Our target was a bacterial lipoyl-binding domain-containing protein.

Its sequence: MSVKVKSEVVGSVWKCECETGQTVGEGDVLFIIESMKMEIPVEATHAGTVSEVLVKEGESIAEGQLLAVVDPA

The starting nanobody, numbered sequentially along the chain: QVQLQESGGGLVQPGGSLRLSCAASGFTVSRSWMNWVRQAPGEGREWVSSILGNSGTTYYADSVKGRFTIARDNVKNTLYLLMDSLKSDDTAVYYCARMRGGAIGDISGVDSWGQGTQVTVSS

The predicted pose of the binder on its target:
């Protein structure tokens, strides 16, 4: 069962902190989103392997947009 | 389980320096959203600084910019706060915290707190 990592806010990708194939733990920072003068980290909810990264730094993103997929360990 | 233990606080004169440490277990500091938060007597908790992600991106409250440095030691899984040019207004209990959710500077998303270490800057 894959876990979808989505943004809860509209904004842009300030930092991408993960890459495809990376092993991540629960709570690891995957992205930092810039929204309305705030930086909002997006964290992994489950340990696993990042199977897809669907956005890049600087990309504008919508609320609910899929950023990455994590395959649980 | 997640555990955080602060140390390094003490009494210091204005203009002095201290280094706070936070030993962490149960998670990896170098990939986490780590924070220092302080609480002065009779006041609410105030966000001080964050370091997060593999990149080690850092953020500081305006009140401490240029005086405090957040750092970490990935081998020891330890967070630090290097405080220089201390002022009486810096007197507070300093907490190490891991955040989940929310924006940088917003402490409502803390999922784990340490017990705190007292910093006192004498006038």
């Amino acid at each position: 069962m894959s876990v979808k990592v989505k943004s809860e806010v509209v904004g842009s990708v300030w930092k991408c902190e993960c890459e495809t194939g990376q092993t991540v733990g629960e709570g690891d920072v995957l992205f930092i989103i810039e929204s309305m003068k705030m930086e909002i980290p997006v964290e992994a909810t489950h340990a696993g392997t990042v199977s897809e990264v669907l956005v890049k730094e600087g990309e504008s993103i919508a609320e609910g947009q899929l950023l990455a997929v994590v395959d649980p360990a | 389980q997640v555990q955080l233990q602060e140390s390094g606080g003490g009494l210091v004169q204005p203009g002095g320096s201290l280094r706070l440490s936070c030993a962490a277990s149960g998670f990896t500091v170098s990939r986490s959203w780590m924070n220092w938060v302080r609480q002065a007597p009779g006041e609410g908790r105030e966000w001080v600084s964050s370091i997060l992600g593999n990149s080690g991106t850092t953020y500081y409250a305006d009140s401490v910019k240029g005086r405090f440095t957040i750092a970490r030691d990935n081998v020891k899984n330890t967070l630090y706060l290097l405080m220089d040019s201390l002022k009486s207004d810096d007197t507070a209990v300093y907490y190490c915290a891991r955040m989940r959710g929310g924006a940088i500077g917003d402490i409502s998303g803390v999922d784990s707190w340490g017990q705190g270490t007292q910093v006192t800057v004498s006038s």

Every structure and binding outcome here was predicted by a model, and none was measured.

The first variant made three swaps in the nanobody: G53R and T57Y in CDR2, and G102W in CDR3. Computed binding went down. All three original residues had only grazed the target, G53 at E17 and V29, T57 at K15, E17 and I32, and G102 at I40 and P41. The variant could not be placed with confidence. Perhaps the larger side chains lacked room, but no single swap could be blamed. The starting design remained the parent sequence, the best so far and the base for the next variant.

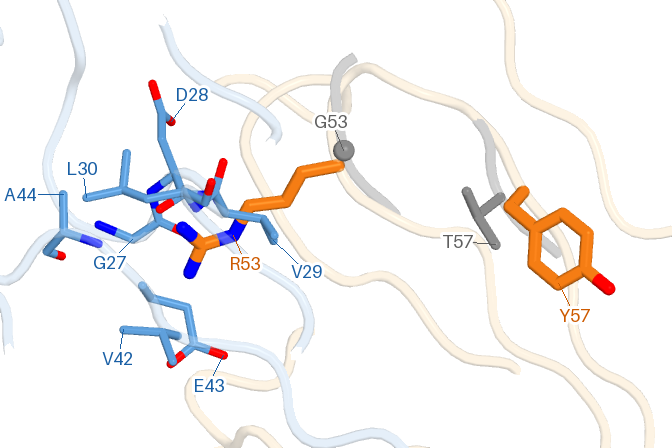
G53R and T57Y laid onto the parent's pose near target D28, V29 and E43, with old side chains gray, new ones orange and target residues blue. Only one of the repeated predictions is pictured each time, with dashes for its possible hydrogen bonds; the text goes by what most predictions agree on, which may be fewer bonds.

Next came one swap in each CDR: W33F, S55G and R100T. Again computed binding fell. In the parent sequence, W33 rested against target P41, S55 hydrogen-bonded to target E17, and R100 formed a salt bridge with target E26. Losing a hydroxyl and a positive charge may have hurt, though there was no reliable complex in which to check.

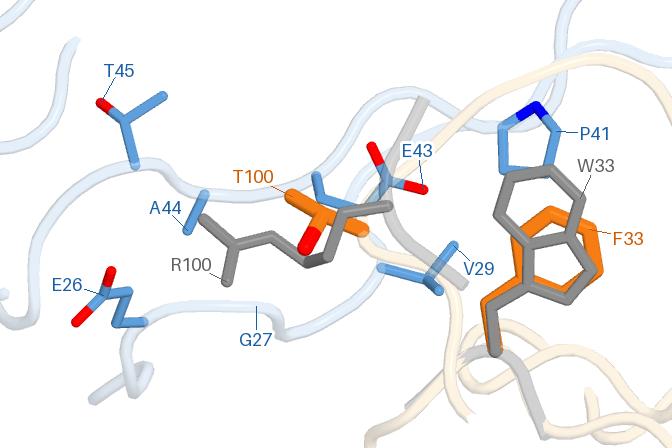
R100T and W33F laid onto the parent's pose, near target E26, G27 and P41.

Y59D in CDR2, combined with G101Y and I104L in CDR3, lowered computed binding as well. Y59 had lain against target E39, G101 had made a backbone hydrogen bond to target E43, and I104 had paired its backbone with that of E39 while touching target P41. The new arrangement was uncertain. An aspartate beside a glutamate could have been repelled, but either CDR3 swap might also have contributed.

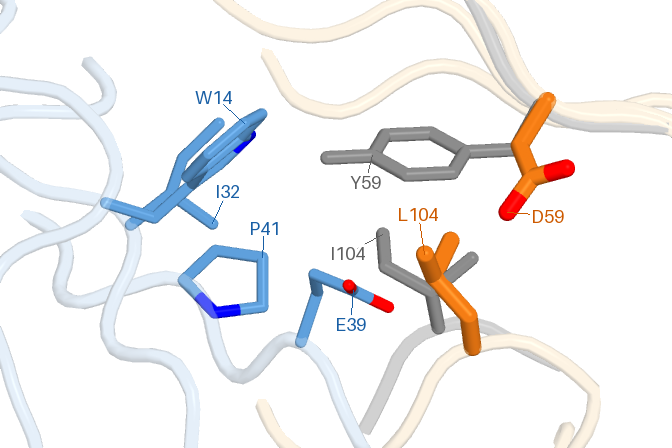
I104L and Y59D superimposed on the parent's pose, beside target E39 and P41.

With the single CDR2 swap G53F, computed binding went down. The glycine had only brushed target E17 and V29, and with phenylalanine the model found no convincing placement. A residue can matter while contributing little contact: this loop may have needed glycine's small size or its backbone freedom.

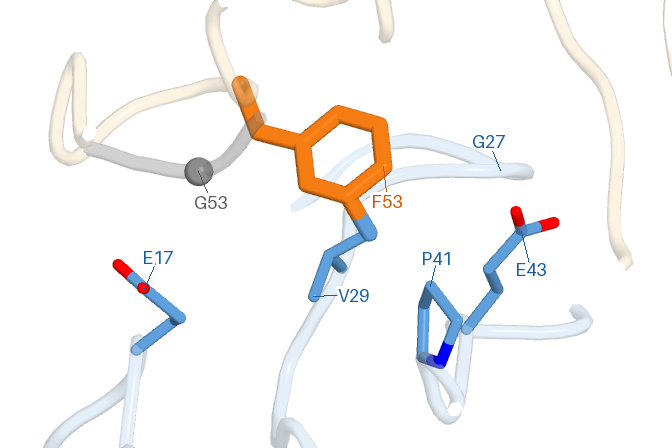
G53F, with target E17, V29 and P41.

T57S, also in CDR2, left computed binding about the same. Serine, like threonine, made only glancing contact with target K15, E17 and I32, so the missing methyl group had apparently been doing little. The parent sequence stayed as it was.

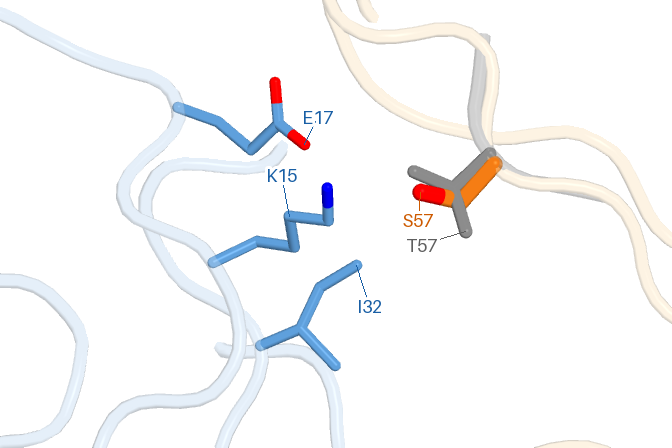
T57S beside target K15, E17 and I32.

In CDR3, R100K made no real difference to computed binding. Arginine had formed a salt bridge with target E26 and leaned on E26 and G27. Lysine kept the bridge and lay against target G27 and E43. Either long, positive side chain seemed to suit this acidic patch, and arginine stayed.

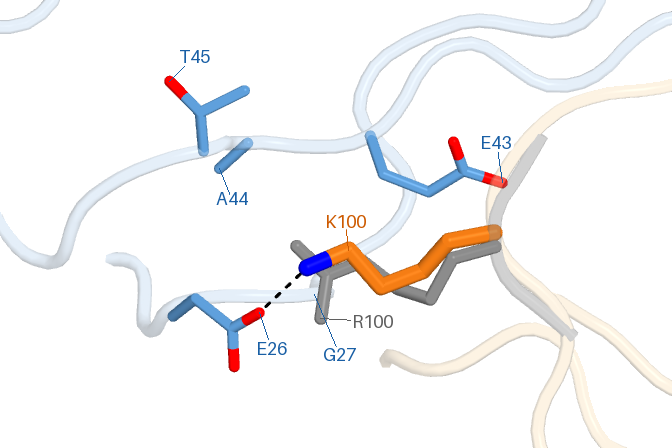
R100K among target E26, G27 and E43.

Back in CDR2, the swap was T57M, and computed binding held level. Methionine reached far enough to settle against target W14 and K15, where threonine had hardly engaged the surface. The added contact brought no evident benefit, possibly because ordering a flexible side chain has a cost. It was not kept.

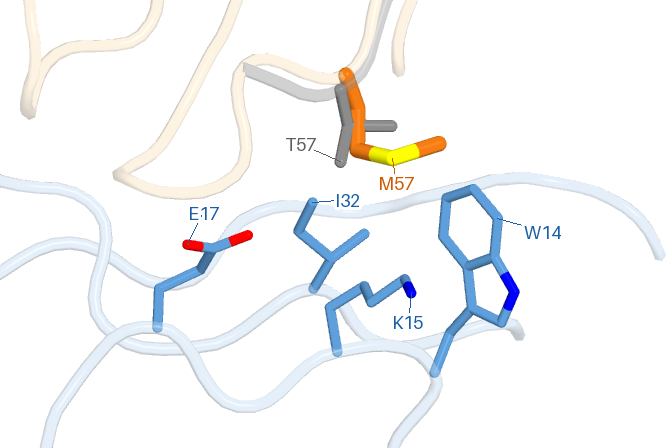
T57M with target W14, K15, E17 and I32.

Then came three CDR2 swaps together, L52V, N54T and Y59R, and computed binding went up. Leucine had touched target I32 and P41, and valine added V29 to that hydrophobic cluster. T54 kept the backbone hydrogen bond to target E17 and added another hydrogen bond to it. Where tyrosine had simply rested on target E39, arginine formed a salt bridge. The unchanged binder T57 also came to lie against target W14. Better fit and complementary charge were both plausible reasons, and their shares could not be separated. This variant became the parent sequence.

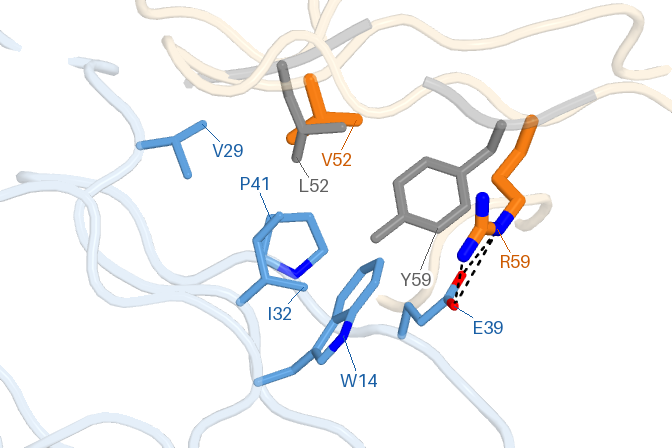
L52V and Y59R with target V29, I32, E39 and P41.

On that background, G53T in CDR2 with R100E and A103F in CDR3 sent computed binding sharply down. Beforehand, G53 had skimmed target E17 and V29, R100 had bridged to target E26 and touched G27 and E43, and A103 had sat against target M38. No trustworthy complex emerged afterward. Putting a negative charge near two glutamates was a likely problem, although replacing the glycine or adding the ring could also have mattered.

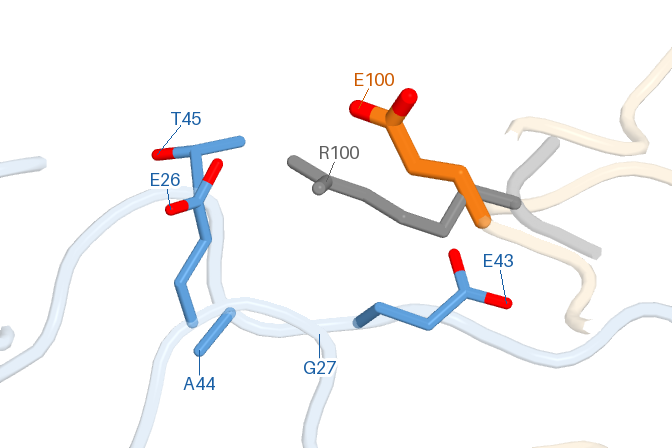
R100E laid onto the parent's pose, near target E26, G27 and E43.

The CDR3 swap G101R brought computed binding down. Glycine had been in marginal contact with target E43 in this parent sequence. Arginine found a salt bridge with target E8, but its binder neighbor R100 lost contact with E43. So a new salt bridge was no guarantee of progress, and a long side chain here may have disturbed the loop. Glycine stayed.

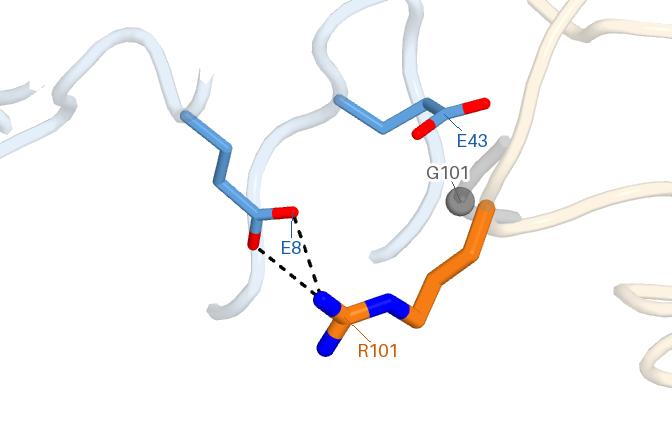
G101R with target E8 and E43.

When W33F was made alone in CDR1, computed binding rose. Phenylalanine lay against target P41 just as tryptophan had, and aromatic rings generally pair well with proline. Elsewhere, binder T54 lost its extra hydrogen bond to target E17, and binder R100 drew away from target G27 and E43. The contacts therefore did not explain the gain, though the smaller ring may have fitted more easily. Notice that this same swap had earlier been part of a losing trio, on a different parent sequence. This time it was carried forward.

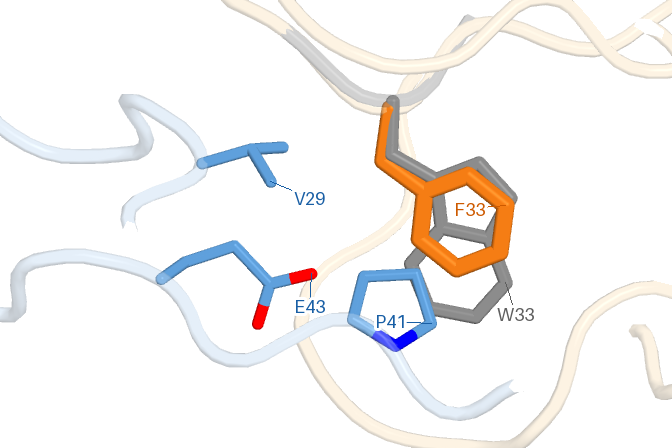
W33F beside target V29, P41 and E43.

After T54S in CDR2, computed binding was essentially unchanged. Serine retained the backbone hydrogen bond to target E17 and restored the additional one. That extra bond had now disappeared during a gain and returned without one, which suggested it counted for little. The parent sequence kept threonine.

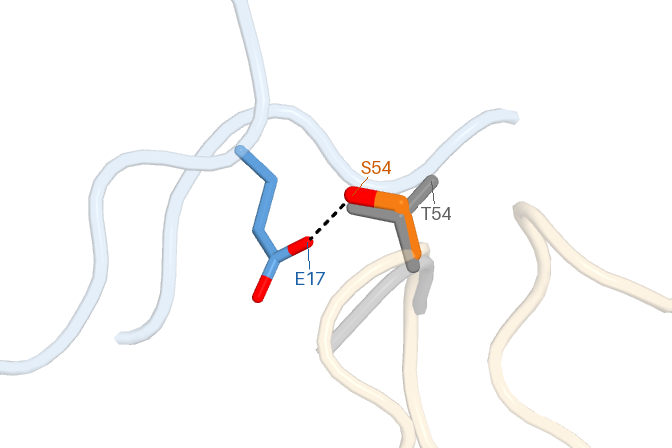
T54S next to target E17.

R100G removed a side chain from CDR3, and computed binding dropped. The salt bridge to target E26 was gone, leaving a glycine that scarcely reached target E43. The backbone hydrogen bond from binder G101 to E43, present in this parent sequence, went too. Taken with the tolerated lysine, this pointed to a need for a positive side chain that perhaps also steadied the loop.

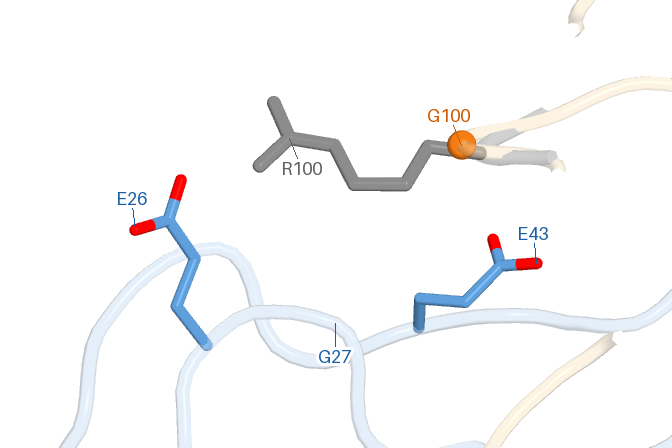
R100G with target E26, G27 and E43.

Another variant combined F33I in CDR1 with V52M and S55N in CDR2. Computed binding fell steeply. F33 and V52 had together covered target P41, with V52 extending to V29 and I32, while S55 had hydrogen-bonded to target E17. The model could not settle on a dependable arrangement for the replacements. Reshaping the hydrophobic contact and a polar anchor at once may have been too much, and none of these swaps was kept.

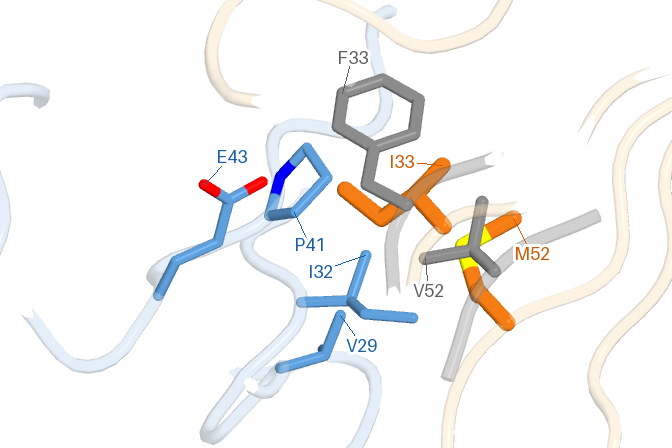
F33I and V52M near target V29, I32 and P41.

With A103P in CDR3, computed binding went up. Alanine had touched only target M38, whereas proline lay against both M38 and I40. Over in CDR2, binder S55 gained contact with target K15. The proline ring offered more nonpolar surface to these hydrophobic strand residues, and it may also have stiffened the loop just before binder I104 paired with that strand. The swap joined the parent sequence.

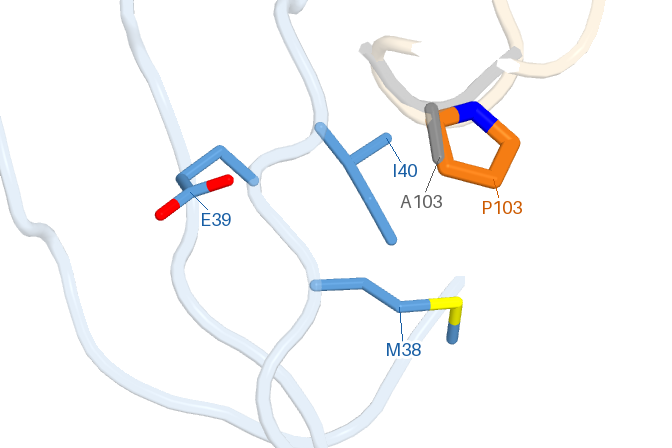
A103P alongside target M38, E39 and I40.

One residue along, I104L drove computed binding far down. Yet leucine kept the same backbone pairing with target E39 and the same contacts with E39 and P41, and binder T54 even regained its extra hydrogen bond to target E17. The contacts offered no explanation. One possibility was that isoleucine, which branches closer to the backbone, better supported an extended, strand-like shape. Isoleucine stayed.

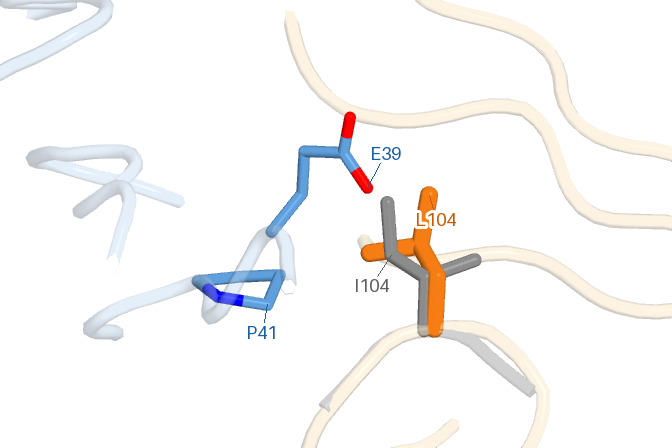
I104L against target E39 and P41.

The best design overall thus carried W33F, L52V, N54T, Y59R and A103P. Its computed binding was far above that of the start, although the predicted interface was only moderately confident.

Its sequence: QVQLQESGGGLVQPGGSLRLSCAASGFTVSRSFMNWVRQAPGEGREWVSSIVGTSGTTRYADSVKGRFTIARDNVKNTLYLLMDSLKSDDTAVYYCARMRGGPIGDISGVDSWGQGTQVTVSS

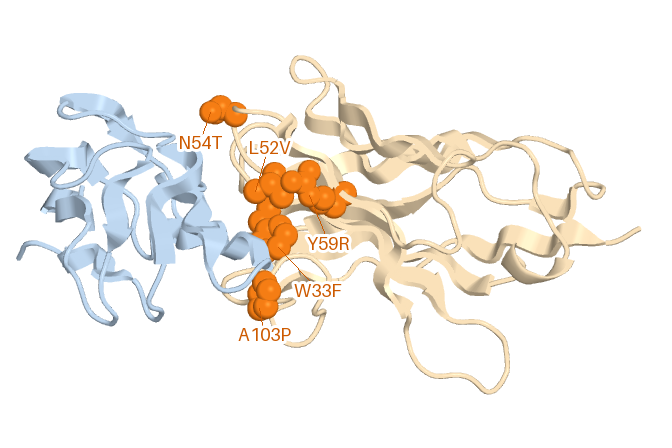
The whole final complex, with the target pale blue, the binder pale orange and the side chains that differ from the start as orange spheres.

So what did this target want from a binder? The predictions favored a closely fitted hydrophobic center. Binder F33 and V52 shared target P41, V52 also covered V29 and I32, and binder P103 met target M38 and I40. Single swaps supported phenylalanine over tryptophan at 33, proline over alanine at 103 and, strongly, isoleucine over leucine at 104, where the binder's backbone paired with target E39. Valine at 52 was supported only as part of a group, as were T54 and R59.

Around that center, the predictions favored positive or hydrogen-bonding partners for the target's acidic residues. Binder R59 bridged to target E39, and R100 to target E26, where lysine did about as well. Binder R31 and R98, never varied, formed salt bridges with target D28 and E26 respectively, and R31 also paired its backbone with target V29. Small hydroxyl-bearing residues at binder 54 and 55 held target E17. Binder D111 remained close to the like-charged E26, a possible liability that went untested.

The predictions argued against bulky replacements for the binder's glycines at 53 and 101, and against giving up the positive charge at 100. Acidic residues at 59 or 100 also appeared only in losing variants, though always with other swaps. Position 57 tolerated serine or methionine without gain. Above all, extra contacts alone were a poor guide: what the predictions seemed to favor was matching charge and side chains shaped to fit, on loops that kept their glycines.